The target was a DUF4926 domain-containing protein from an unclassified Chamaesiphon.

Target sequence: MKNPELFDVIELLIDLPAHSLCAGDRGAICEEYGNSQYEVEFTNSDGESIALVALSIDSFVIVWRSASKTWVPIAEKIQAILSALPEDNLSKVFEFARSVHNERISA

Starting antibody Fv, numbered sequentially along the heavy (H:) and light (L:) chains: VH: QVQLKESGPGLVAPSQSLSITCTVSGFSISDYTANWVRQPPEKGLEWLGMIYQAGSKLYNSALKSRLSITKDNSKSQVFLKMNSLQTDDTARYYCAMINFASDEYYWGQGTLVTVSA VL: NIMMTQSPSSLAVSAGEKVTMSCKSSQSLLIPGSDLNLFAWYQQKPGQSPKLLIYWASTRQSGVPDRFTGSGSGTDFTLTINSVQTEDLAVYYCHQFHTGSTFGGGTKLEIK

Predicted structure:
């Protein structure tokens, strides 16, 4: 997975109740700290800043790349999420994926 | 050679505005987070605010209504403006440039601002 | 706002002695899901600008002597000087950059 860059848009994978933010909320990278840590600015629907939060790369997925001005495809987002999961969680994902696949075949 | 130099008015009357310029040489400020910090005589450090690499700004909440921080990457300058000065705003004002990823940190020598009628 | 409380406010020791000073924050300074703390220690010698000693709570800045050790996590942080030298006469400030930025009130170190 490519490293996040300034101005990339990310989507949270975790809840941040101290900031009234939830998994799925989106923000933009505004600082690179090194050690896979980033500062992210979250905005409301009007574009106003509501939080600036330092986050580990494991806490989010990139959804839009500033350098190419492109949205990240769903398969790439899924791969990014999987790369951050421990083996037990990967097994659960595999079981679900197999179930979805089996439903398609039975049609 | 890296150098940060704060340039300010020295003496300001109460209720007036303060403008300080931090001029940087030896590196590109676009790669750094810029901070303004002040220190009243014989007292501790007080953070005023910052401007992130991407341009987002954050201010000390107690002072936010009086502060404005901007930068001009092409001129290698960072600006502090502070309104409605009072005598307890007398302090040495520092700029500091930080790049956490490259482990680089620079502080200016500070410029003394005295607020006196 | 995150409050930073340093203790003691001052201390005096003889050269060669071990010094420990404390900083407590009103909130955790950990990055969510991480063991990294948005916390630093600064040294300010008389008449000088502040100098960064330690960042990420325990990482020494380049050129900082090994006698300076930062430790702690979350809300409790410690700076230790493991054989104080006369040039260590300074005020030491803790600094959080987790939410905005806050300096502690400082610990003044004097050498007897």
């Amino acid at each position: 997975m490519k490293n996040p860059e300034l101005f990339d848009v990310i989507e949270l994978l975790i809840d941040l109740p101290a900031h009234s933010l939830c998994a799925g909320d989106r923000g933009a990278i505004c600082e690179e700290y090194g050690n896979s840590q980033y500062e992210v600015e979250f905005t409301n629907s009007d574009g106003e800043s509501i939080a600036l939060v330092a986050l580990s790369i494991d806490s989010f997925v990139i959804v839009w790349r500033s350098a190419s001005k492109t949205w990240v495809p769903i398969a790439e987002k899924i791969q990014a999420i999987l790369s951050a999961l421990p083996e037990d969680n990967l097994s659960k994902v595999f079981e679900f994926a197999r179930s979805v696949h089996n439903e398609r075949i039975s049609a | 050679q890296v150098q940060l130099k704060e340039s300010g008015p020295g003496l300001v009357a109460p209720s007036q505005s303060l403008s300080i310029t931090c001029t940087v040489s030896g590196f590109s400020i676009s790669d750094y987070t810029a901070n303004w910090v002040r220190q009243p005589p014989e007292k501790g450090l007080e953070w005023l605010g910052m401007i992130y690499q991407a341009g987002s700004k954050l201010y000390n909440s107690a002072l936010k209504s009086r502060l404005s921080i901007t930068k001009d990457n092409s001129k290698s300058q960072v600006f502090l403006k502070m309104n409605s000065l009072q005598t307890d705003d007398t302090a040495r004002y520092y700029c500091a440039m930080i790049n956490f990823a490259s482990d680089e940190y620079y502080w200016g020598q500070g410029t003394l601002v005295t607020v006196s009628a | 706002n995150i409050m930073m409380t340093q203790s003691p406010s001052s201390l005096a020791v003889s050269a060669g002695e071990k010094v420990t000073m404390s900083c407590k924050s009103s909130q955790s300074l950990l990055i969510p899901g991480s063991d990294l703390n948005l916390f630093a220690w600064y040294q300010q010698k008389p008449g000088q600008s502040p100098k960064l000693l330690i960042y990420w709570a325990s990482t020494r800045q380049s050129g900082v002597p090994d006698r300076f050790t930062g430790s702690g996590s979350g809300t409790d942080f410690t700076l230790t000087i493991n054989s104080v030298q006369t040039e260590d006469l300074a005020v030491y400030y803790c600094h959080q950059f987790h939410t905005g930025s806050t300096f502690g009130g400082g610990t003044k170190l004097e050498i007897k």

Nothing was tested in the laboratory, and all structures and effects on binding are model predictions.

## Variant 1

With P to L at position L:32, the binder was predicted to perform like the parent sequence. Proline in this CDR-L1 position had packed against target L16. Leucine packed against target I14 instead, and L:L36 gained contact with target N35. Trading one hydrophobic partner for another apparently yielded little, and the substitution was not kept.

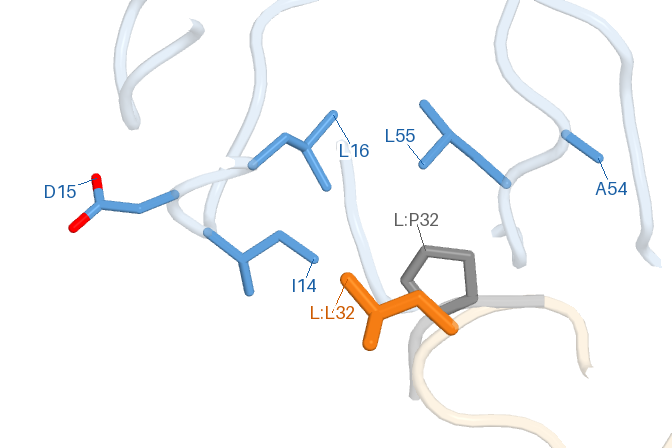
P to L at position L:32 near target I14 and L16, with the old side chain in gray, the new in orange and target residues in blue. The close-ups each come from a single predicted structure, whose polar contacts are dashed; the text follows the consensus of the predictions, so the two can differ.

## Variant 2

Predicted binding with Y to S at position H:52 and I to L at position L:31 worsened sharply. In CDR-H2, H:Y52 had lain against target C30, E31, E39 and L52 and hydrogen-bonded to E39. L:I31 had packed on target Q37, A54 and L55. The variant could not be placed reliably on the target and was discarded. Losing the broad aromatic ring was a plausible cause, though the two effects could not be separated.

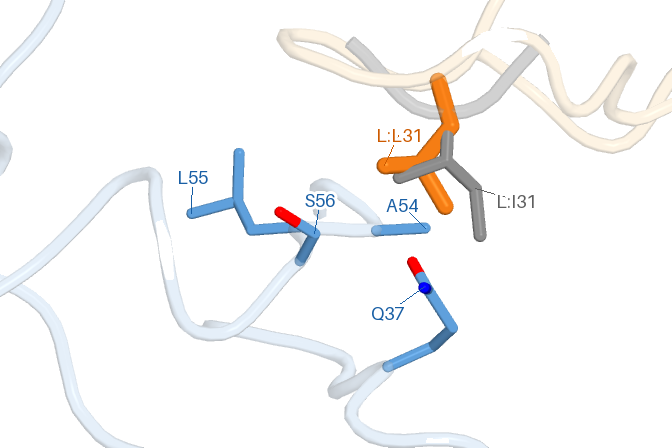
I to L at position L:31, beside target Q37, A54 and L55.

## Variant 3

The variant with S to G at position H:56 and I to V at position L:31 was modelled as a far weaker binder. Glycine removed the hydroxyl that had bonded to target E41, while valine shortened the side chain facing target Q37, A54 and L55. No dependable binding arrangement emerged, leaving the cause unresolved, and the parent sequence stood.

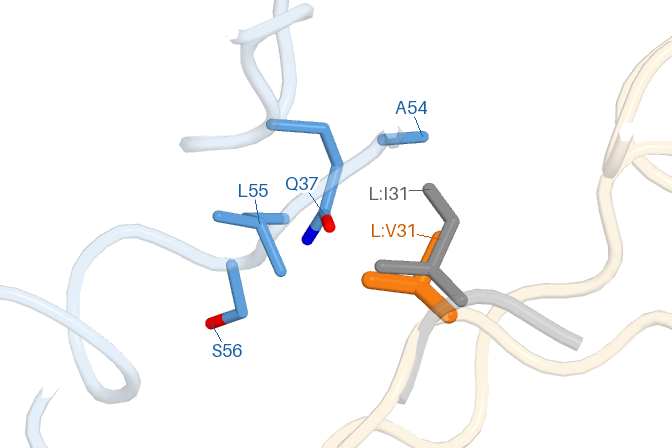
I to V at position L:31, beside target Q37, A54 and L55.

## Variant 4

P to V at position L:32 with G to N at position L:33 gave better predicted binding than the parent sequence. Valine reached both target I14 and L16, whereas proline had packed only on L16. Asparagine brushed target I14 and S59, where glycine had made no steady contact. Fuller coverage of this hydrophobic patch may have helped, although neither substitution was tested alone. Both were carried forward.

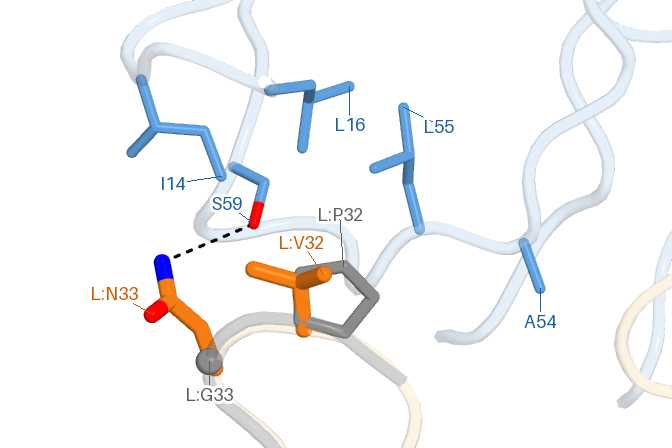
P to V at position L:32 and G to N at position L:33, near target I14, L16 and S59.

## Variant 5

Introducing Y to W at position H:52 and S to N at position L:34 brought a predicted loss of binding. Tryptophan kept the tyrosine's packing partners but lacked its hydrogen bond to target E39. L:N34 bonded to target S56, where serine had only grazed target Q37, and H:F100 gained packing on target E31. These contacts did not clearly explain the decline, and the pair was dropped.

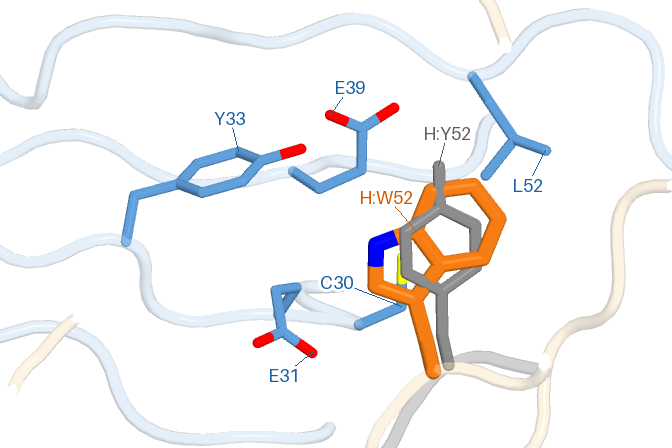
Y to W at position H:52, among target C30, E31, E39 and L52.

## Variant 6

With Y to F at position H:52 and L to Y at position L:36, the binder was predicted to outperform the parent sequence. Phenylalanine preserved packing on target C30, E31, E39 and L52 without the E39 hydrogen bond, suggesting that the ring mattered more than the hydroxyl. L:Y36 extended leucine's contact with target Q37 to N35, plausibly because a flat ring suits amide side chains. L:V32 lost its packing on target L16. Both substitutions entered the parent sequence.

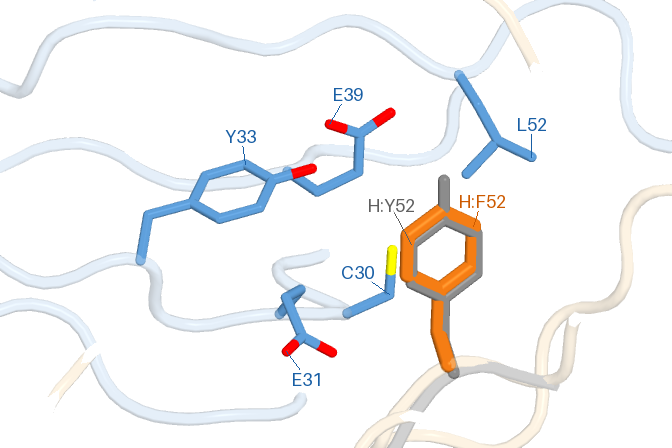
Y to F at position H:52, among target C30, E31, E39 and L52.

## Variant 7

Computed binding with V to S at position L:32 and Y to S at position L:36 worsened. L:S32, like valine in this parent, made only glancing contacts around target I14 and L16. L:S36 replaced the ring's packing on target N35 and Q37 with a hydrogen bond to Q37, and H:S56 gained contact with target C30. The lost aromatic surface may have outweighed these additions. Neither serine was retained.

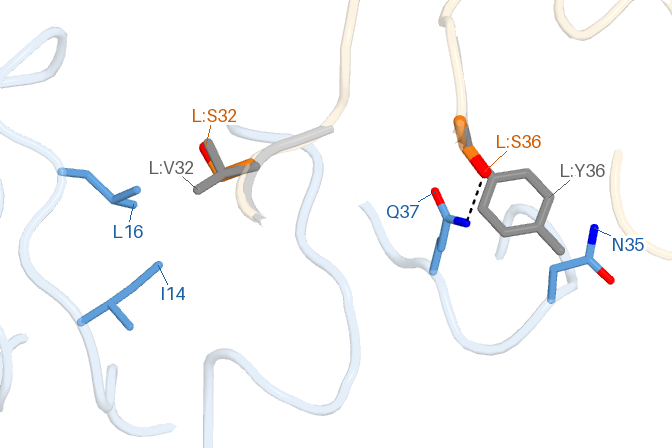
V to S at position L:32 and Y to S at position L:36, with target I14, L16, N35 and Q37.

## Variant 8

The variant with I to P at position L:31 appeared to be a weaker binder in the model. Proline only skimmed target Q37, A54 and L55, against which isoleucine had packed. L:V32 and L:N33 gained backbone hydrogen bonds to target S59 and S56, respectively, and H:S56 packed on target C30. These gains apparently could not replace the isoleucine's fit, so L:I31 stayed.

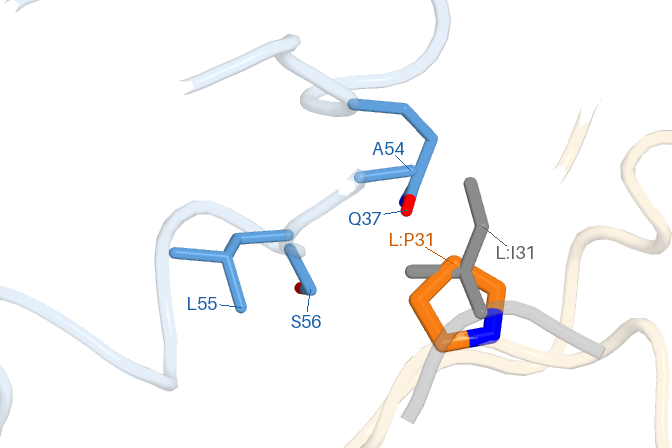
I to P at position L:31, beside target Q37, A54 and L55.

## Variant 9

A to W at position H:54 gave worse predicted binding than the parent sequence. Alanine had packed on target F7 and C30 and shared a backbone-to-backbone hydrogen bond with C30. Tryptophan added contact with target A28 and a hydrogen bond to E41, while L:S34 and L:L38 gained contacts with target Q37 and Y33. However, the C30 backbone bond disappeared, as did H:Q53's packing on target L6 and E31 and its backbone bond to E31. The bulky ring probably displaced CDR-H2, and alanine was kept.

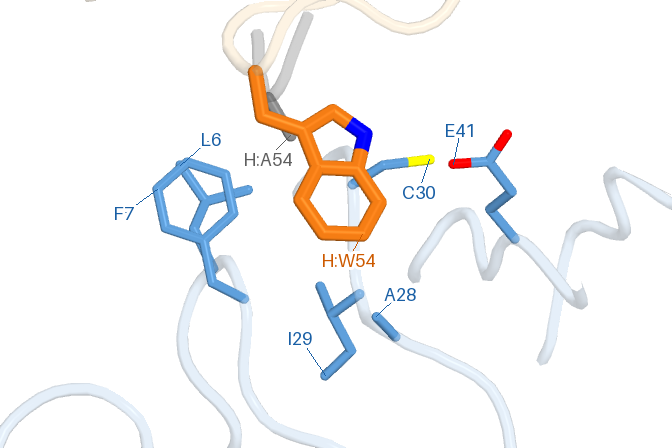
A to W at position H:54, near target F7, A28, C30 and E41.

## Variant 10

Introducing S to R at position H:56 and L to A at position L:38 caused a large predicted loss of binding. Serine had bonded to target E41, and leucine had lightly touched target Y33 and A54. Although arginine can pair with glutamate, the modelled complex was too uncertain to interpret. Crowding at H:56 or lost support at L:38 could have contributed. The pair was discarded.

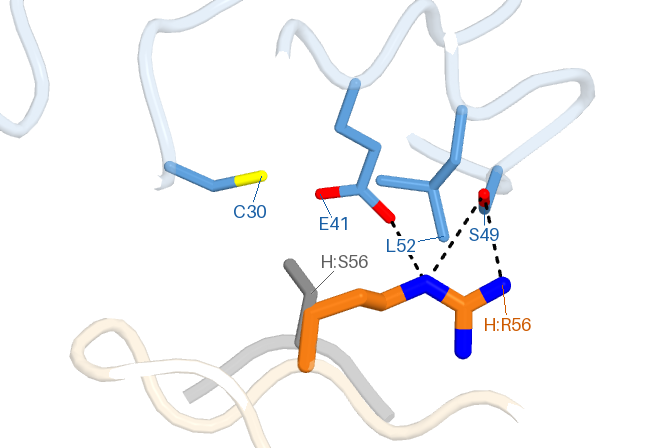
S to R at position H:56, near target C30, E41 and L52.

## Variant 11

With H to L at position L:98, the binder was predicted to surpass the parent sequence. Histidine in this CDR-L3 position had no steady target contact, and leucine only grazed target A54. Elsewhere, H:Q53 gained a hydrogen bond to target E31, L:L38 packed on target Y33, and L:W56 packed on target N35. The benefit may therefore have been indirect, with leucine settling the surrounding loops. It was carried forward.

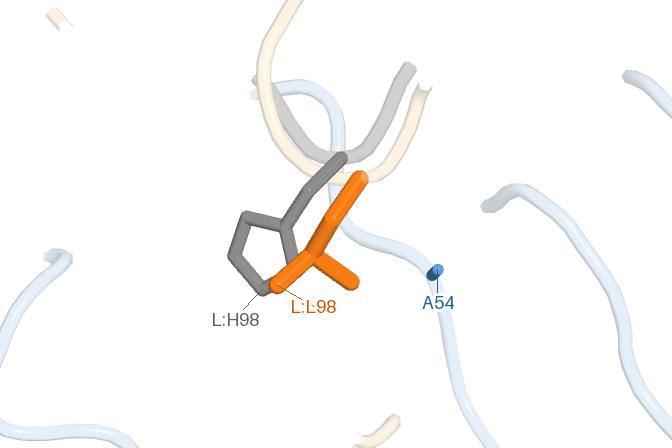
H to L at position L:98, near target A54.

## Variant 12

Predicted binding with Y to R at position L:36 declined. Arginine still packed on target N35 and Q37 and added hydrogen bonds to Q37 and the backbone of target Y33 and G34. L:S34 also bonded to Q37. However, L:V32 shifted from target I14 to L16, H:Q53 lost a bond to target E31, and H:S56 lost packing on target L52. The rigid ring may have positioned the binder better than flexible, charged arginine did, and tyrosine remained.

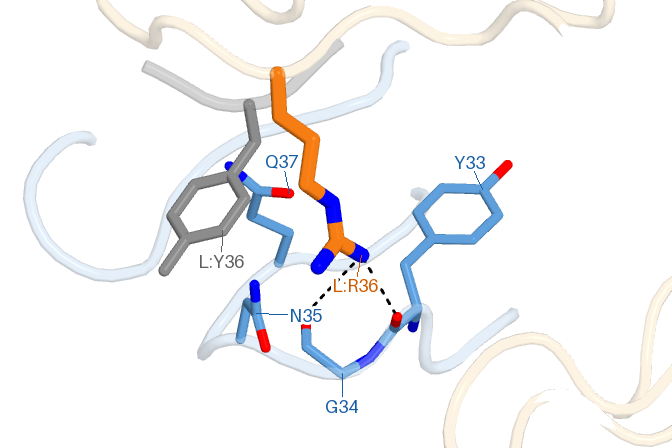
Y to R at position L:36, beside target Y33, G34, N35 and Q37.

## Variant 13

The variant with F to A at position H:52 and V to P at position L:32 was modelled as a much weaker binder. Alanine scarcely reached target C30 and E31 and lost E39 and L52. H:S56 and H:L58 also came off target L52, and H:Q53 lost a bond to E31. Proline packed on target L16 instead of I14. The breadth of the CDR-H2 losses implicated the missing ring, without isolating its effect. Neither substitution was kept.

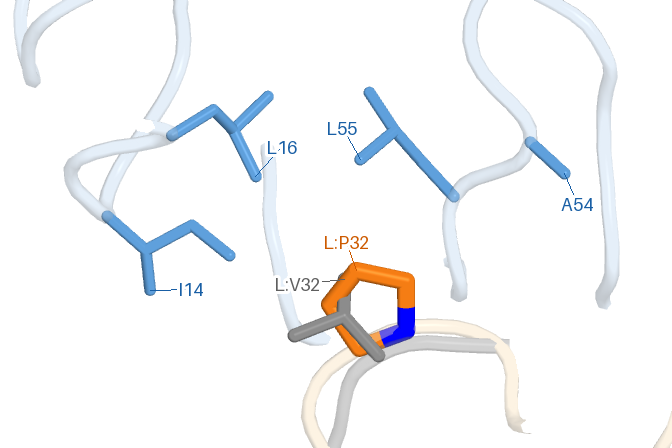
V to P at position L:32, near target I14 and L16.

## Variant 14

V to T at position L:32 with L to K at position L:98 gave poorer predicted binding than the parent sequence. Threonine preserved packing on target I14, whereas lysine lost leucine's faint contact with target A54. L:I31 gained packing on target S56, but the H:Q53 bond to E31 and the L:W56 contact with N35, both acquired with L:L98, vanished. This was consistent with an indirect role for that leucine, though threonine's polarity may also have mattered. The parent sequence stood.

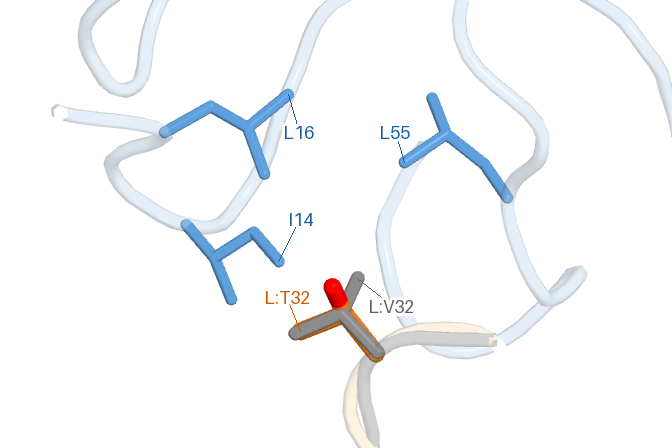
V to T at position L:32, near target I14 and L16.

## Variant 15

Introducing T to A at position H:33 and S to V at position H:56 brought a predicted improvement in binding. In CDR-H1, alanine gave up threonine's hydrogen bond to target E31 and only brushed it. Valine gave up serine's bond to target E41 but packed on C30 and E41 as well as L52. Compact nonpolar packing may have been worth more than these bonds, which compete with water. Both substitutions were kept, with their separate contributions unknown.

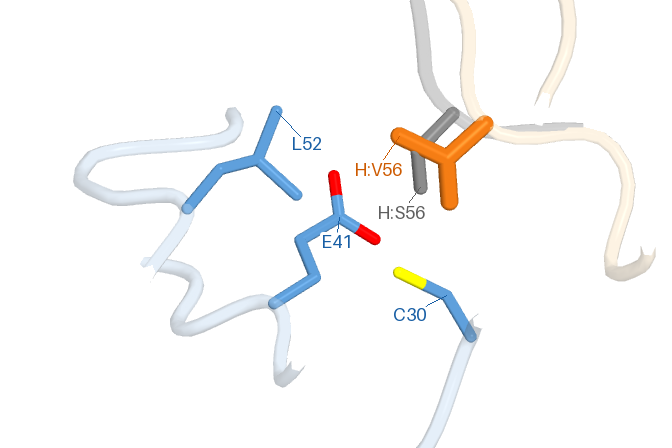
S to V at position H:56, beside target C30, E41 and L52.

## Final design

The best design combined H:A33, H:F52, H:V56, L:V32, L:N33, L:Y36 and L:L98. It was predicted to bind far better than the starting Fv, with a confidently modelled interface.

Final sequence: VH: QVQLKESGPGLVAPSQSLSITCTVSGFSISDYAANWVRQPPEKGLEWLGMIFQAGVKLYNSALKSRLSITKDNSKSQVFLKMNSLQTDDTARYYCAMINFASDEYYWGQGTLVTVSA VL: NIMMTQSPSSLAVSAGEKVTMSCKSSQSLLIVNSDYNLFAWYQQKPGQSPKLLIYWASTRQSGVPDRFTGSGSGTDFTLTINSVQTEDLAVYYCHQFLTGSTFGGGTKLEIK

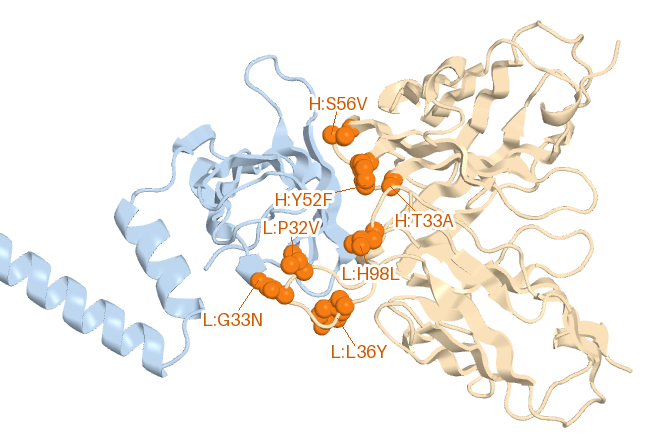
The final complex, with the target in pale blue, the binder in pale orange and side chains differing from the start as orange spheres.

## What the predictions favored

On the heavy chain, the predictions favored a phenylalanine-sized ring at H:52 across target C30, E31, E39 and L52. They also favored a small residue at H:54, preserving backbone bonding to C30 and from H:Q53 to E31, and a compact hydrophobe at H:56 alongside H:L58 on target L52.

On the light chain, they favored isoleucine at L:31 against target Q37, A54 and L55, valine at L:32 against I14, tyrosine at L:36 over N35 and Q37, and leucine at L:98. Target Y33 was contacted by H:F100, L:L38, L:W56 and L:F97, of which only L:L38 was varied.

The clearest changes to avoid were tryptophan at H:54, proline at L:31 and arginine at L:36. Small residues at H:52, and glycine or arginine at H:56, accompanied large predicted losses, but only in paired substitutions. Overall, the predictions favored well-fitted aromatic and aliphatic packing over additional hydrogen bonds, even beside the target's acidic residues.